# Mutating a nanobody against a DUF2007 domain protein

The target was a DUF2007 domain-containing protein from Eubacteriales.

Target sequence: MKWVKLVVAANELEADIICSLLENESIPTERRHKGINLKVIMGLAVETEILVPEDKKEEAQQILSAFSSQEIGGVIL

Starting nanobody, numbered sequentially like the target: QVQLQESGGGLVQAGGSLRLSCAASGGTSGISTMAWFRQAPGKAREFAAGIRVKNGRTDYEDSVKGRFTISRDNAKNTMYLQMNSLKPEDTAVYYCAAFLLLYDPDSDIWYFYSYWGKGTQVTVSS

All structures and binding outcomes below were computed, and none was measured.

## Around the target's Phe67 and Ser68

The first trial was Ser32Asn/Phe99Ile. Ser32 in the binder's CDR1 had rested against target Ser68, and Phe99 in CDR3 against target Ile17. The variant's affinity was estimated to be lower than that of the parent sequence. Asn32 hydrogen-bonded to the target's Ser68 and Gln70, while Ile99 left target Ile17 for Ile76. The new polar contacts may not have repaid the loss of an aromatic ring on that helix.

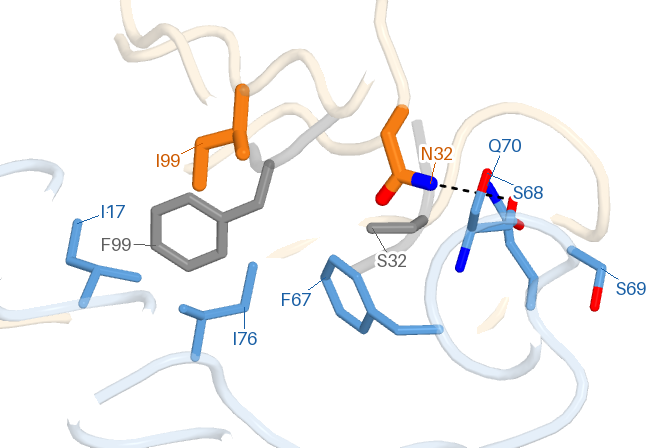
Ser32Asn/Phe99Ile near target Ile17, Ser68, Gln70 and Ile76, with old side chains gray, new ones orange and target residues blue. The close-ups each come from a single predicted structure, whose polar contacts are dashed; the description keeps to bonds found in a majority of the models.

Next came Ile31Trp/Arg52Phe/Leu101Lys. Ile31 had no lasting contact, Arg52 in CDR2 lay against target Phe67, and Leu101 in CDR3 nestled among target Leu64, Phe67 and Ser68. When assessed, this binder was predicted to underperform the parent sequence. It docked differently, with Trp31 and Phe52 unengaged and Lys101 only grazing target Ile36. A charge probably suited the leucine's largely nonpolar site poorly.

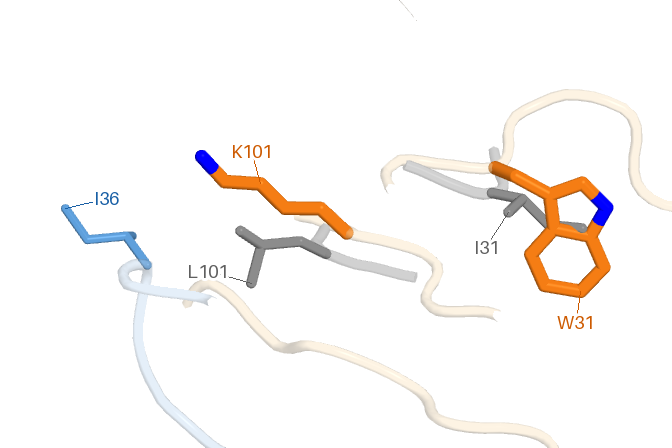
Leu101Lys and Ile31Trp with target Ile36, the old binder overlaid on the new pose.

In Gly30Ser/Arg52Thr/Leu102Asp, only Arg52 had a steady partner to begin with, target Phe67. Following these mutations, the modelled complex was about as stable as before, and the parent sequence was kept. The binder shifted, Thr52 met target Gln70, and Leu101 reached target Ile18. Ser30 and Asp102 stayed unengaged. Arginine thus seemed replaceable at position 52.

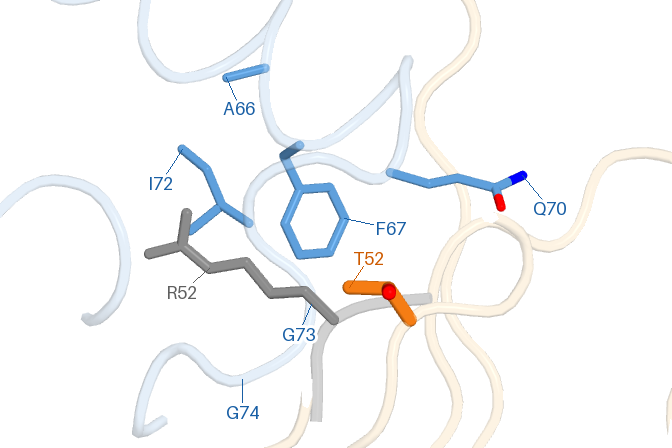
Arg52Thr near target Ala66, Phe67 and Gln70.

## CDR3 along the target's strand and Glu14 helix

Phe112Arg/Ser114Lys changed the far end of CDR3. Phe112 had paired its backbone with target Val8 and lain against target Glu14, Ile17 and Ile18, while Ser114 hydrogen-bonded to that glutamate. The binder bearing these mutations fell far below the parent sequence in predicted binding. No reliable binding arrangement emerged. Positive charges might look attractive beside a glutamate, but they probably could not replace a ring seated against isoleucines and a short hydrogen bond donor.

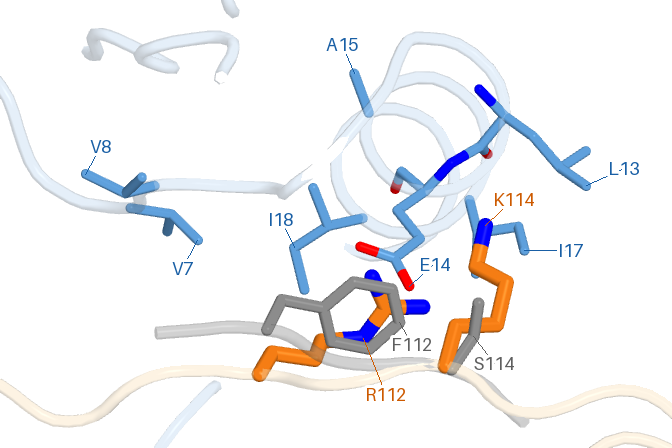
Phe112Arg/Ser114Lys laid onto the parent's pose, near target Val8, Glu14, Ile17 and Ile18.

Arg52Gln/Trp110Arg/Phe112Asp altered Phe112 again, along with Arg52's contact with target Phe67. Trp110 had paired its backbone with target Leu6 and Val8, touched target Leu6, Val7, Leu64, Ser65 and Ser68, and hydrogen-bonded to target Gln61. Affinity was estimated to be far lower than that of the parent sequence. The complex could not be modelled with confidence, most likely because charged groups had displaced both aromatics from nonpolar sites.

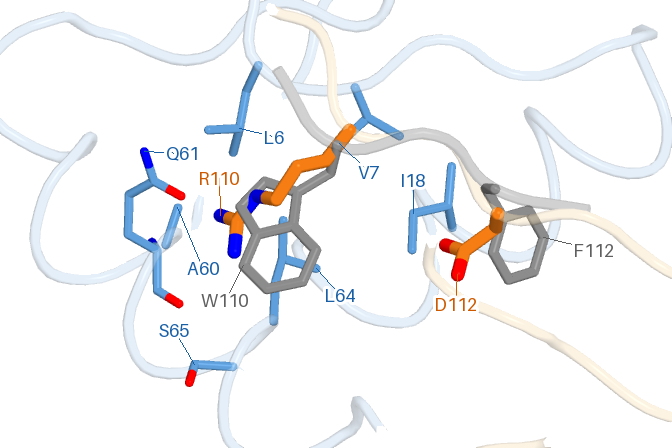
Trp110Arg and Phe112Asp laid onto the parent's pose, near target Leu6, Val7, Ile18 and Leu64.

## The Phe67 region and the neighboring strand

Thr33Ile/Lys54Arg/Leu100Val touched every CDR. Thr33 had only brushed target Phe67, Lys54 had skimmed target Ser68, and Leu100 had no regular partner. On assessment, this binder was predicted to outperform the parent sequence by a wide margin, and it became the new parent sequence.

Ile33 now pressed against target Phe67. Arg54 hydrogen-bonded to the backbone of target Ser65 and Ser68 and touched target Ala66, while Val100 stayed out of contact. As the binder shifted, Phe37 and Phe99 reached target Leu13 and Ser29 bonded to target Ser69, though Ser32 loosened from target Ser68. Isoleucine plausibly suited the aromatic ring better than threonine, and arginine's broad guanidinium group can span several backbone carbonyls. No mutation could be credited alone.

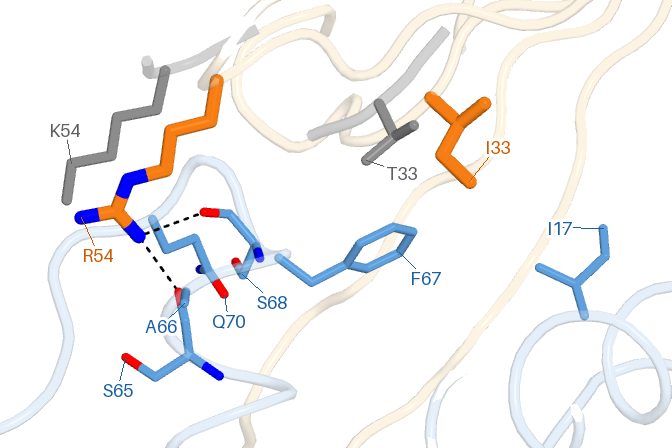
Thr33Ile and Lys54Arg near target Ser65, Ala66, Phe67 and Ser68.

Ile109Leu/Trp110Phe followed. Ile109 had lain along the target strand from Lys5 to Val8, and Trp110 had added target Ile72 to its earlier partners. After these mutations, the complex was computed to be much less stable. Leu109 kept only target Lys5 and Leu6. Phe110 preserved the backbone pairing but lost target Ser65, Ser68 and Ile72 and the hydrogen bond to target Gln61, and the binder shifted. Hydrophobicity alone seemed insufficient, since phenylalanine lacks tryptophan's reach and ring NH, and leucine favors strands less than isoleucine does.

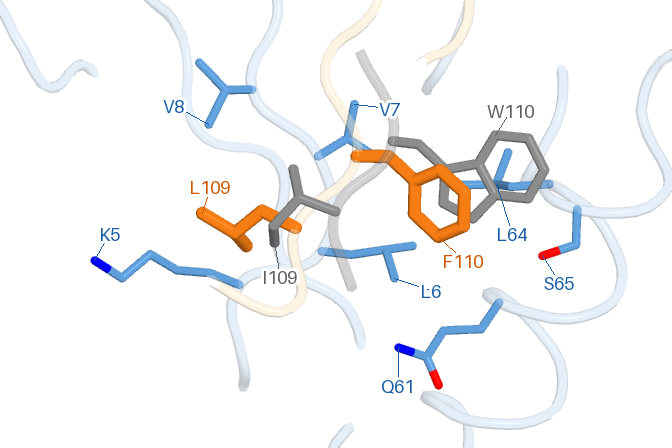
Ile109Leu/Trp110Phe beside target Lys5 to Val8, Gln61 and Leu64.

In Gly30Tyr/Leu101Arg, Gly30 had been in faint contact with target Ser69. Leu101 had sat among target Leu64, Phe67 and Ser68, with a backbone hydrogen bond to the last. The binder bearing this pair heavily underperformed the parent sequence in the predictions. Neither new residue engaged the target, and Ile33 lost target Phe67 as the binder moved. Like the earlier lysine, arginine appeared ill-suited to the leucine's site.

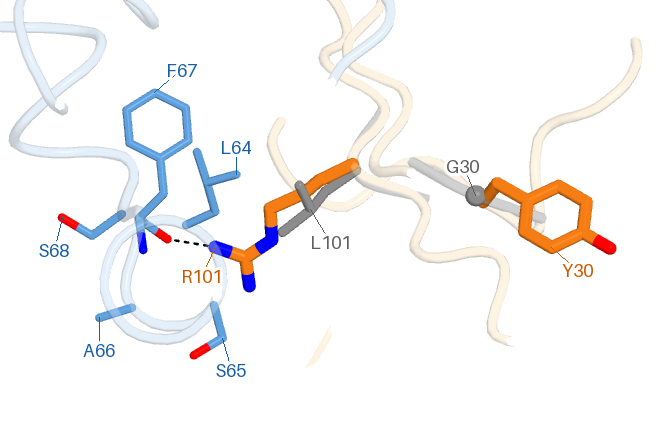
Gly30Tyr/Leu101Arg near target Leu64, Phe67 and Ser68, the old binder overlaid on the new pose.

Then came Ser32Ala/Leu102Glu. Ser32 had lightly touched target Phe67, Ser68 and Ser69, and Leu102 had leaned on target Gln70. This variant's affinity was estimated to be higher than that of the parent sequence, which it replaced. Ala32 settled against target Phe67, Glu102 only grazed target Gln70, and Arg54 traded target Ala66 for Ile76. A methyl group may have fitted the ring better than a hydroxyl, while glutamate may have suited a peripheral position.

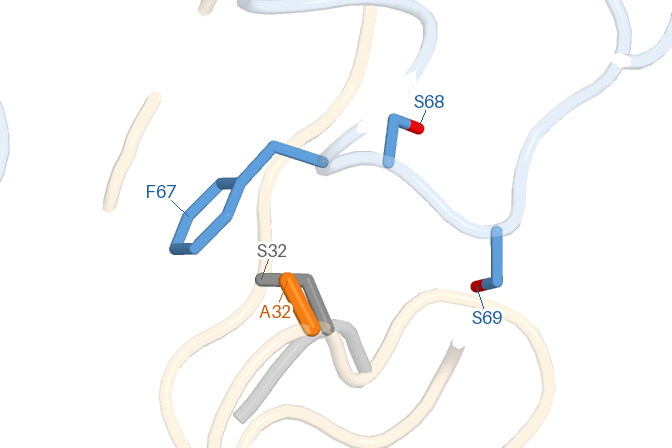
Ser32Ala beside target Phe67, Ser68 and Ser69.

## The CDR3 strand and the interface edges

Gly30Glu/Ser114Asp replaced the glycine that skimmed target Ser69 and the serine hydrogen-bonded to target Glu14. When assessed, the binder was predicted to fall well short of the parent sequence. Glu30 made only glancing contact with target Ser69 and Gln70. Asp114 kept the backbone bond to target Glu14 but lost the side-chain bond and brought like charges together, making repulsion a likely contributor.

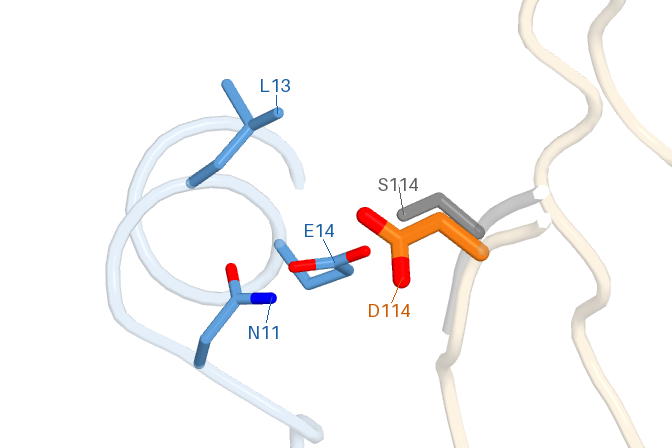
Ser114Asp near target Asn11, Leu13 and Glu14.

In Glu102Asp/Tyr111Asp/Phe112Ala, Glu102 had been marginal and Tyr111 had covered target Val8. Phe112 had paired with the backbone of target Val8 and Ala10 while resting on target Glu14, Ile17 and Ile18. Following these mutations, the modelled complex was far less stable. The binder docked elsewhere, with Asp111 forming a salt bridge to target Lys34, Ala112 pairing with target His33, and Asp102 free. Removing both rings probably left too little to hold the original site.

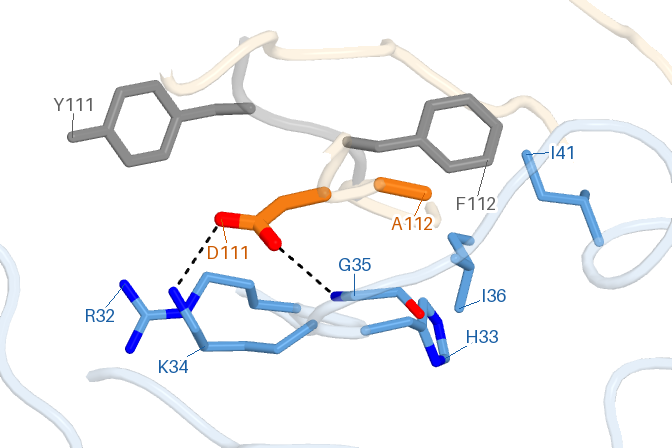
Tyr111Asp and Phe112Ala near target His33, Lys34, Ile36 and Ile41, the old binder overlaid on the new pose.

The next trial was Ala32Gly/Asp108Ile/Ile109Arg. Ala32 had touched target Phe67, and Ile109 target Lys5, Leu6 and Val7. Asp108 had formed a salt bridge with target Lys57 and a hydrogen bond with target Gln61. The binder bearing these mutations was predicted to underperform the parent sequence badly. It shifted, leaving Gly32 with faint contacts and Ile108 with none that lasted. Arg109 bridged to target Glu49 but sat near the positive target Lys5. The mutations seemed to have spoiled a good charge match.

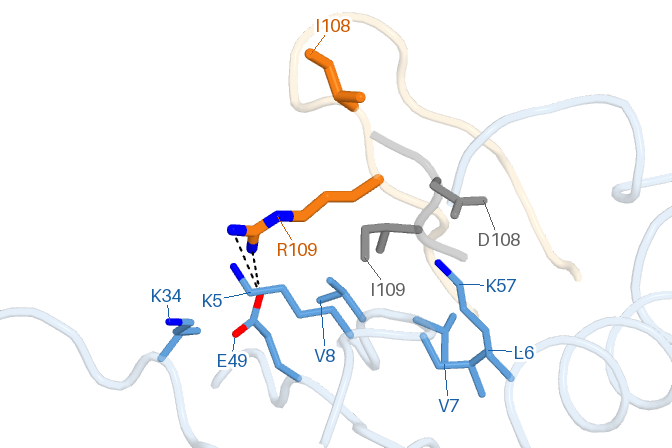
Asp108Ile and Ile109Arg near target Lys5, Val8, Glu49 and Lys57.

Ser29Asn/Tyr103Arg/Ser114Val altered residues hydrogen-bonded to target Ser69, Gln70 and Glu14, respectively, and Tyr103 had also lain against target Ile72. Affinity was estimated to be much lower than that of the parent sequence. Asn29 disengaged, Arg103 bonded to the backbone of target Glu71 instead, and Val114 kept its backbone bond to target Glu14 but had no hydroxyl to offer. These small losses may have added up.

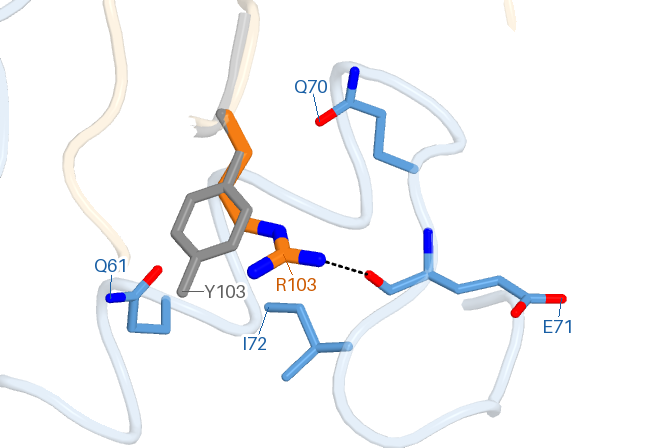
Tyr103Arg near target Gln70, Glu71 and Ile72.

## Side chains facing Phe67, Ile17 and Ile72 on the target

In Ala32Gly/Ile33Thr/Glu102Met, Ala32 and Ile33 had both pressed on target Phe67, while Glu102 brushed target Gln70. On assessment, the binder was predicted to trail the parent sequence by a large margin. Gly32 and Met102 made only light contact, and Thr33 hydrogen-bonded to the backbone of target Phe67. Losing nonpolar cover on that ring probably outweighed the new bond.

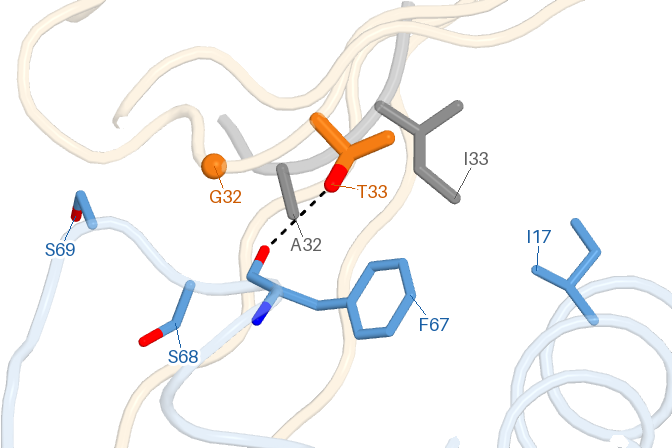
Ala32Gly and Ile33Thr near target Ile17, Phe67 and Ser68.

Phe99Leu/Phe112Tyr/Tyr113Leu changed both phenylalanines on the target's Glu14 helix. Phe99 had touched target Leu13, Glu14 and Ile17, Phe112 had reached target Ile18, and Tyr113 had skimmed target Ala10 and Glu14. After these mutations, the complex was computed to be far less stable. No dependable structure was obtained, so contacts could not explain the result, though tyrosine's hydroxyl may have been unwelcome among the isoleucines.

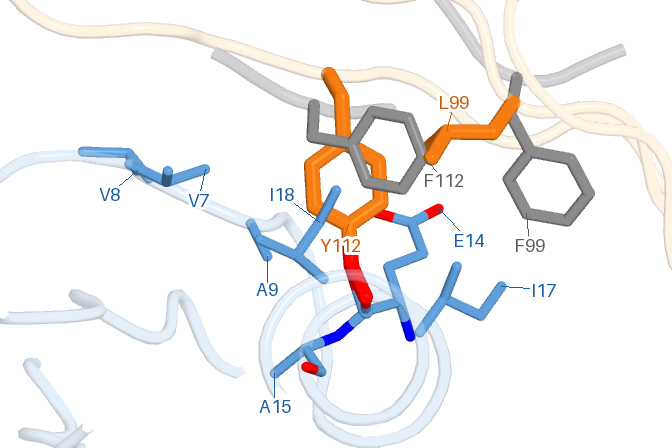
Phe99Leu and Phe112Tyr near target Glu14, Ile17 and Ile18.

Tyr103Phe/Phe112Leu/Tyr113Ser revisited Phe112 and the loosely engaged Tyr113, together with Tyr103, the partner of target Gln70 and Ile72. The binder bearing them greatly underperformed the parent sequence in the predictions. Phe103 merely grazed target Gln61, and Ser113 target Glu14. Leu112 lost target Ile18 and the pairing with target Ala10, suggesting that leucine underfilled the site.

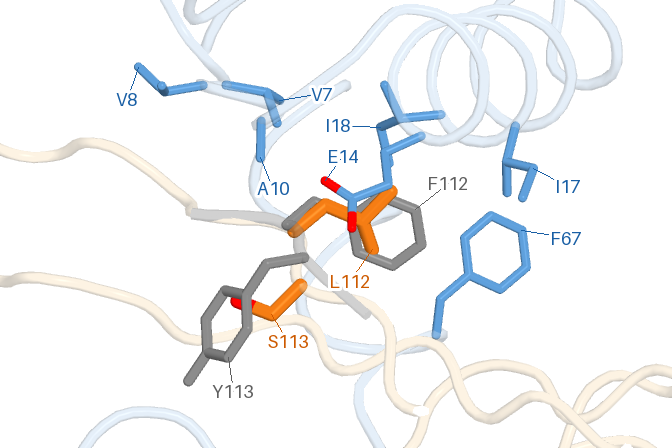
Phe112Leu and Tyr113Ser near target Val8, Ala10, Glu14 and Ile18.

Ala32Phe/Tyr103Met replaced the alanine on target Phe67 and the tyrosine on target Gln70 and Ile72. The variant's estimated affinity was far lower than that of the parent sequence. Phe32 added target Leu21, but Met103 disengaged, Ile31 lost its backbone bond to target Ser69, and Phe99 lost target Leu13 and Glu14. Either the bulkier ring or the missing tyrosine could have been responsible.

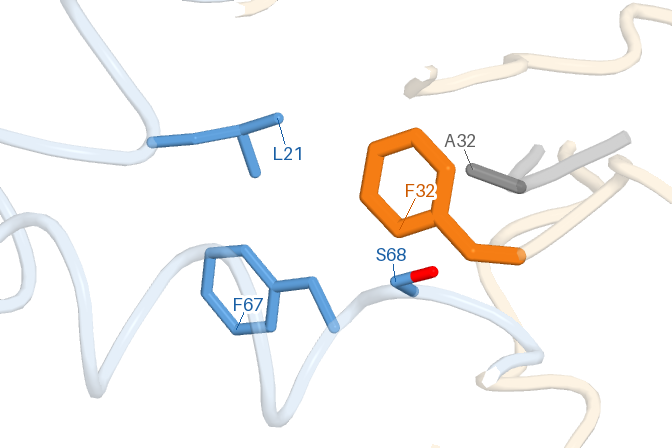
Ala32Phe near target Leu21, Phe67 and Ser68.

Ala32Trp/Tyr103Leu/Ile109Tyr changed the same positions, plus the isoleucine lying along target Lys5, Leu6 and Val7. When assessed, this binder was predicted to fall far behind the parent sequence. Trp32 spread over target Ile18, Leu21 and Phe67, but Leu103 disengaged and Tyr109 kept only target Lys5. Ile33 lost target Phe67, and Arg54 lost target Ser68 and Ile76. The large ring may have gained its contacts at its neighbors' expense.

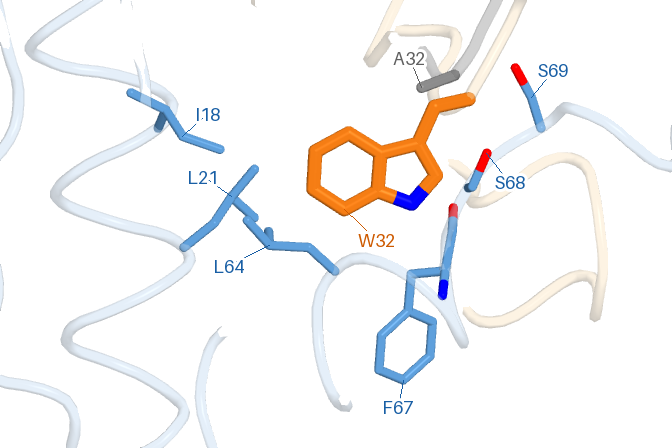
Ala32Trp near target Ile18, Leu21 and Phe67.

In Gly30Ser/Ala32Tyr/Phe112Tyr, Gly30 had skimmed target Ser69, Ala32 had met target Phe67, and Phe112 had lain against target Ile17 and Ile18. Following these mutations, the modelled complex was much less stable. No trustworthy docking was found. Since Ser30 had been tolerated earlier, the tyrosines were the likelier cause.

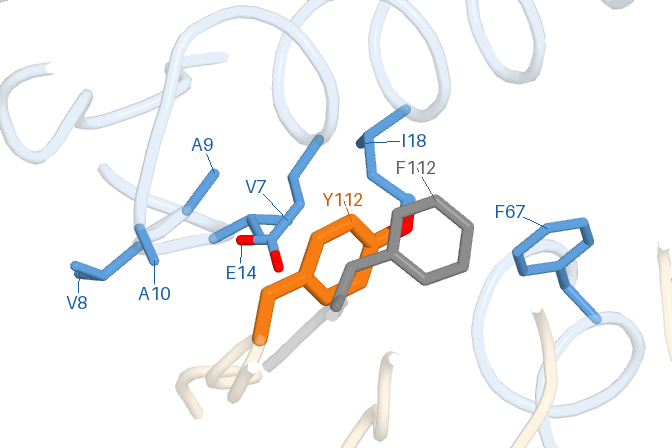
Phe112Tyr near target Val8, Glu14 and Ile18.

## The whole interface

The best design was Ser32Ala/Thr33Ile/Lys54Arg/Leu100Val/Leu102Glu. Its interface was modelled with confidence, and it was predicted to bind far better than the starting nanobody.

Final sequence: QVQLQESGGGLVQAGGSLRLSCAASGGTSGIAIMAWFRQAPGKAREFAAGIRVRNGRTDYEDSVKGRFTISRDNAKNTMYLQMNSLKPEDTAVYYCAAFVLEYDPDSDIWYFYSYWGKGTQVTVSS

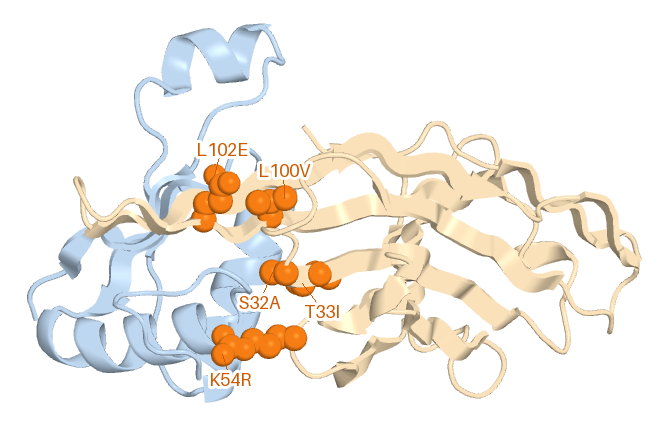
The final complex, with the target pale blue, the binder pale orange and side chains that differ from the start as orange spheres.

Because mutations came in groups, preferences at single positions remained inferences. The predictions favored a CDR3 that paired its backbone with target Leu6, Val8 and Ala10. It carried branched Ile109 along the strand, large Trp110 toward target Gln61 and Leu64, Tyr111 over target Val8, and Phe112 against target Ile17 and Ile18, with Phe99 on the same helix. Target Phe67 was best served by nonpolar neighbors: a small Ala32, with Ile33 and Leu101.

Around this core, the predictions favored Arg54 donating hydrogen bonds to the target's backbone, Tyr103 against target Ile72, acidic Asp108 facing target Lys57, and a small neutral donor, Ser114, at target Glu14. They argued against charges at binder positions 101, 110 and 112, an acid at 114, glycine or aromatic bulk at 32, and even conservative replacements of Trp110 or Phe112.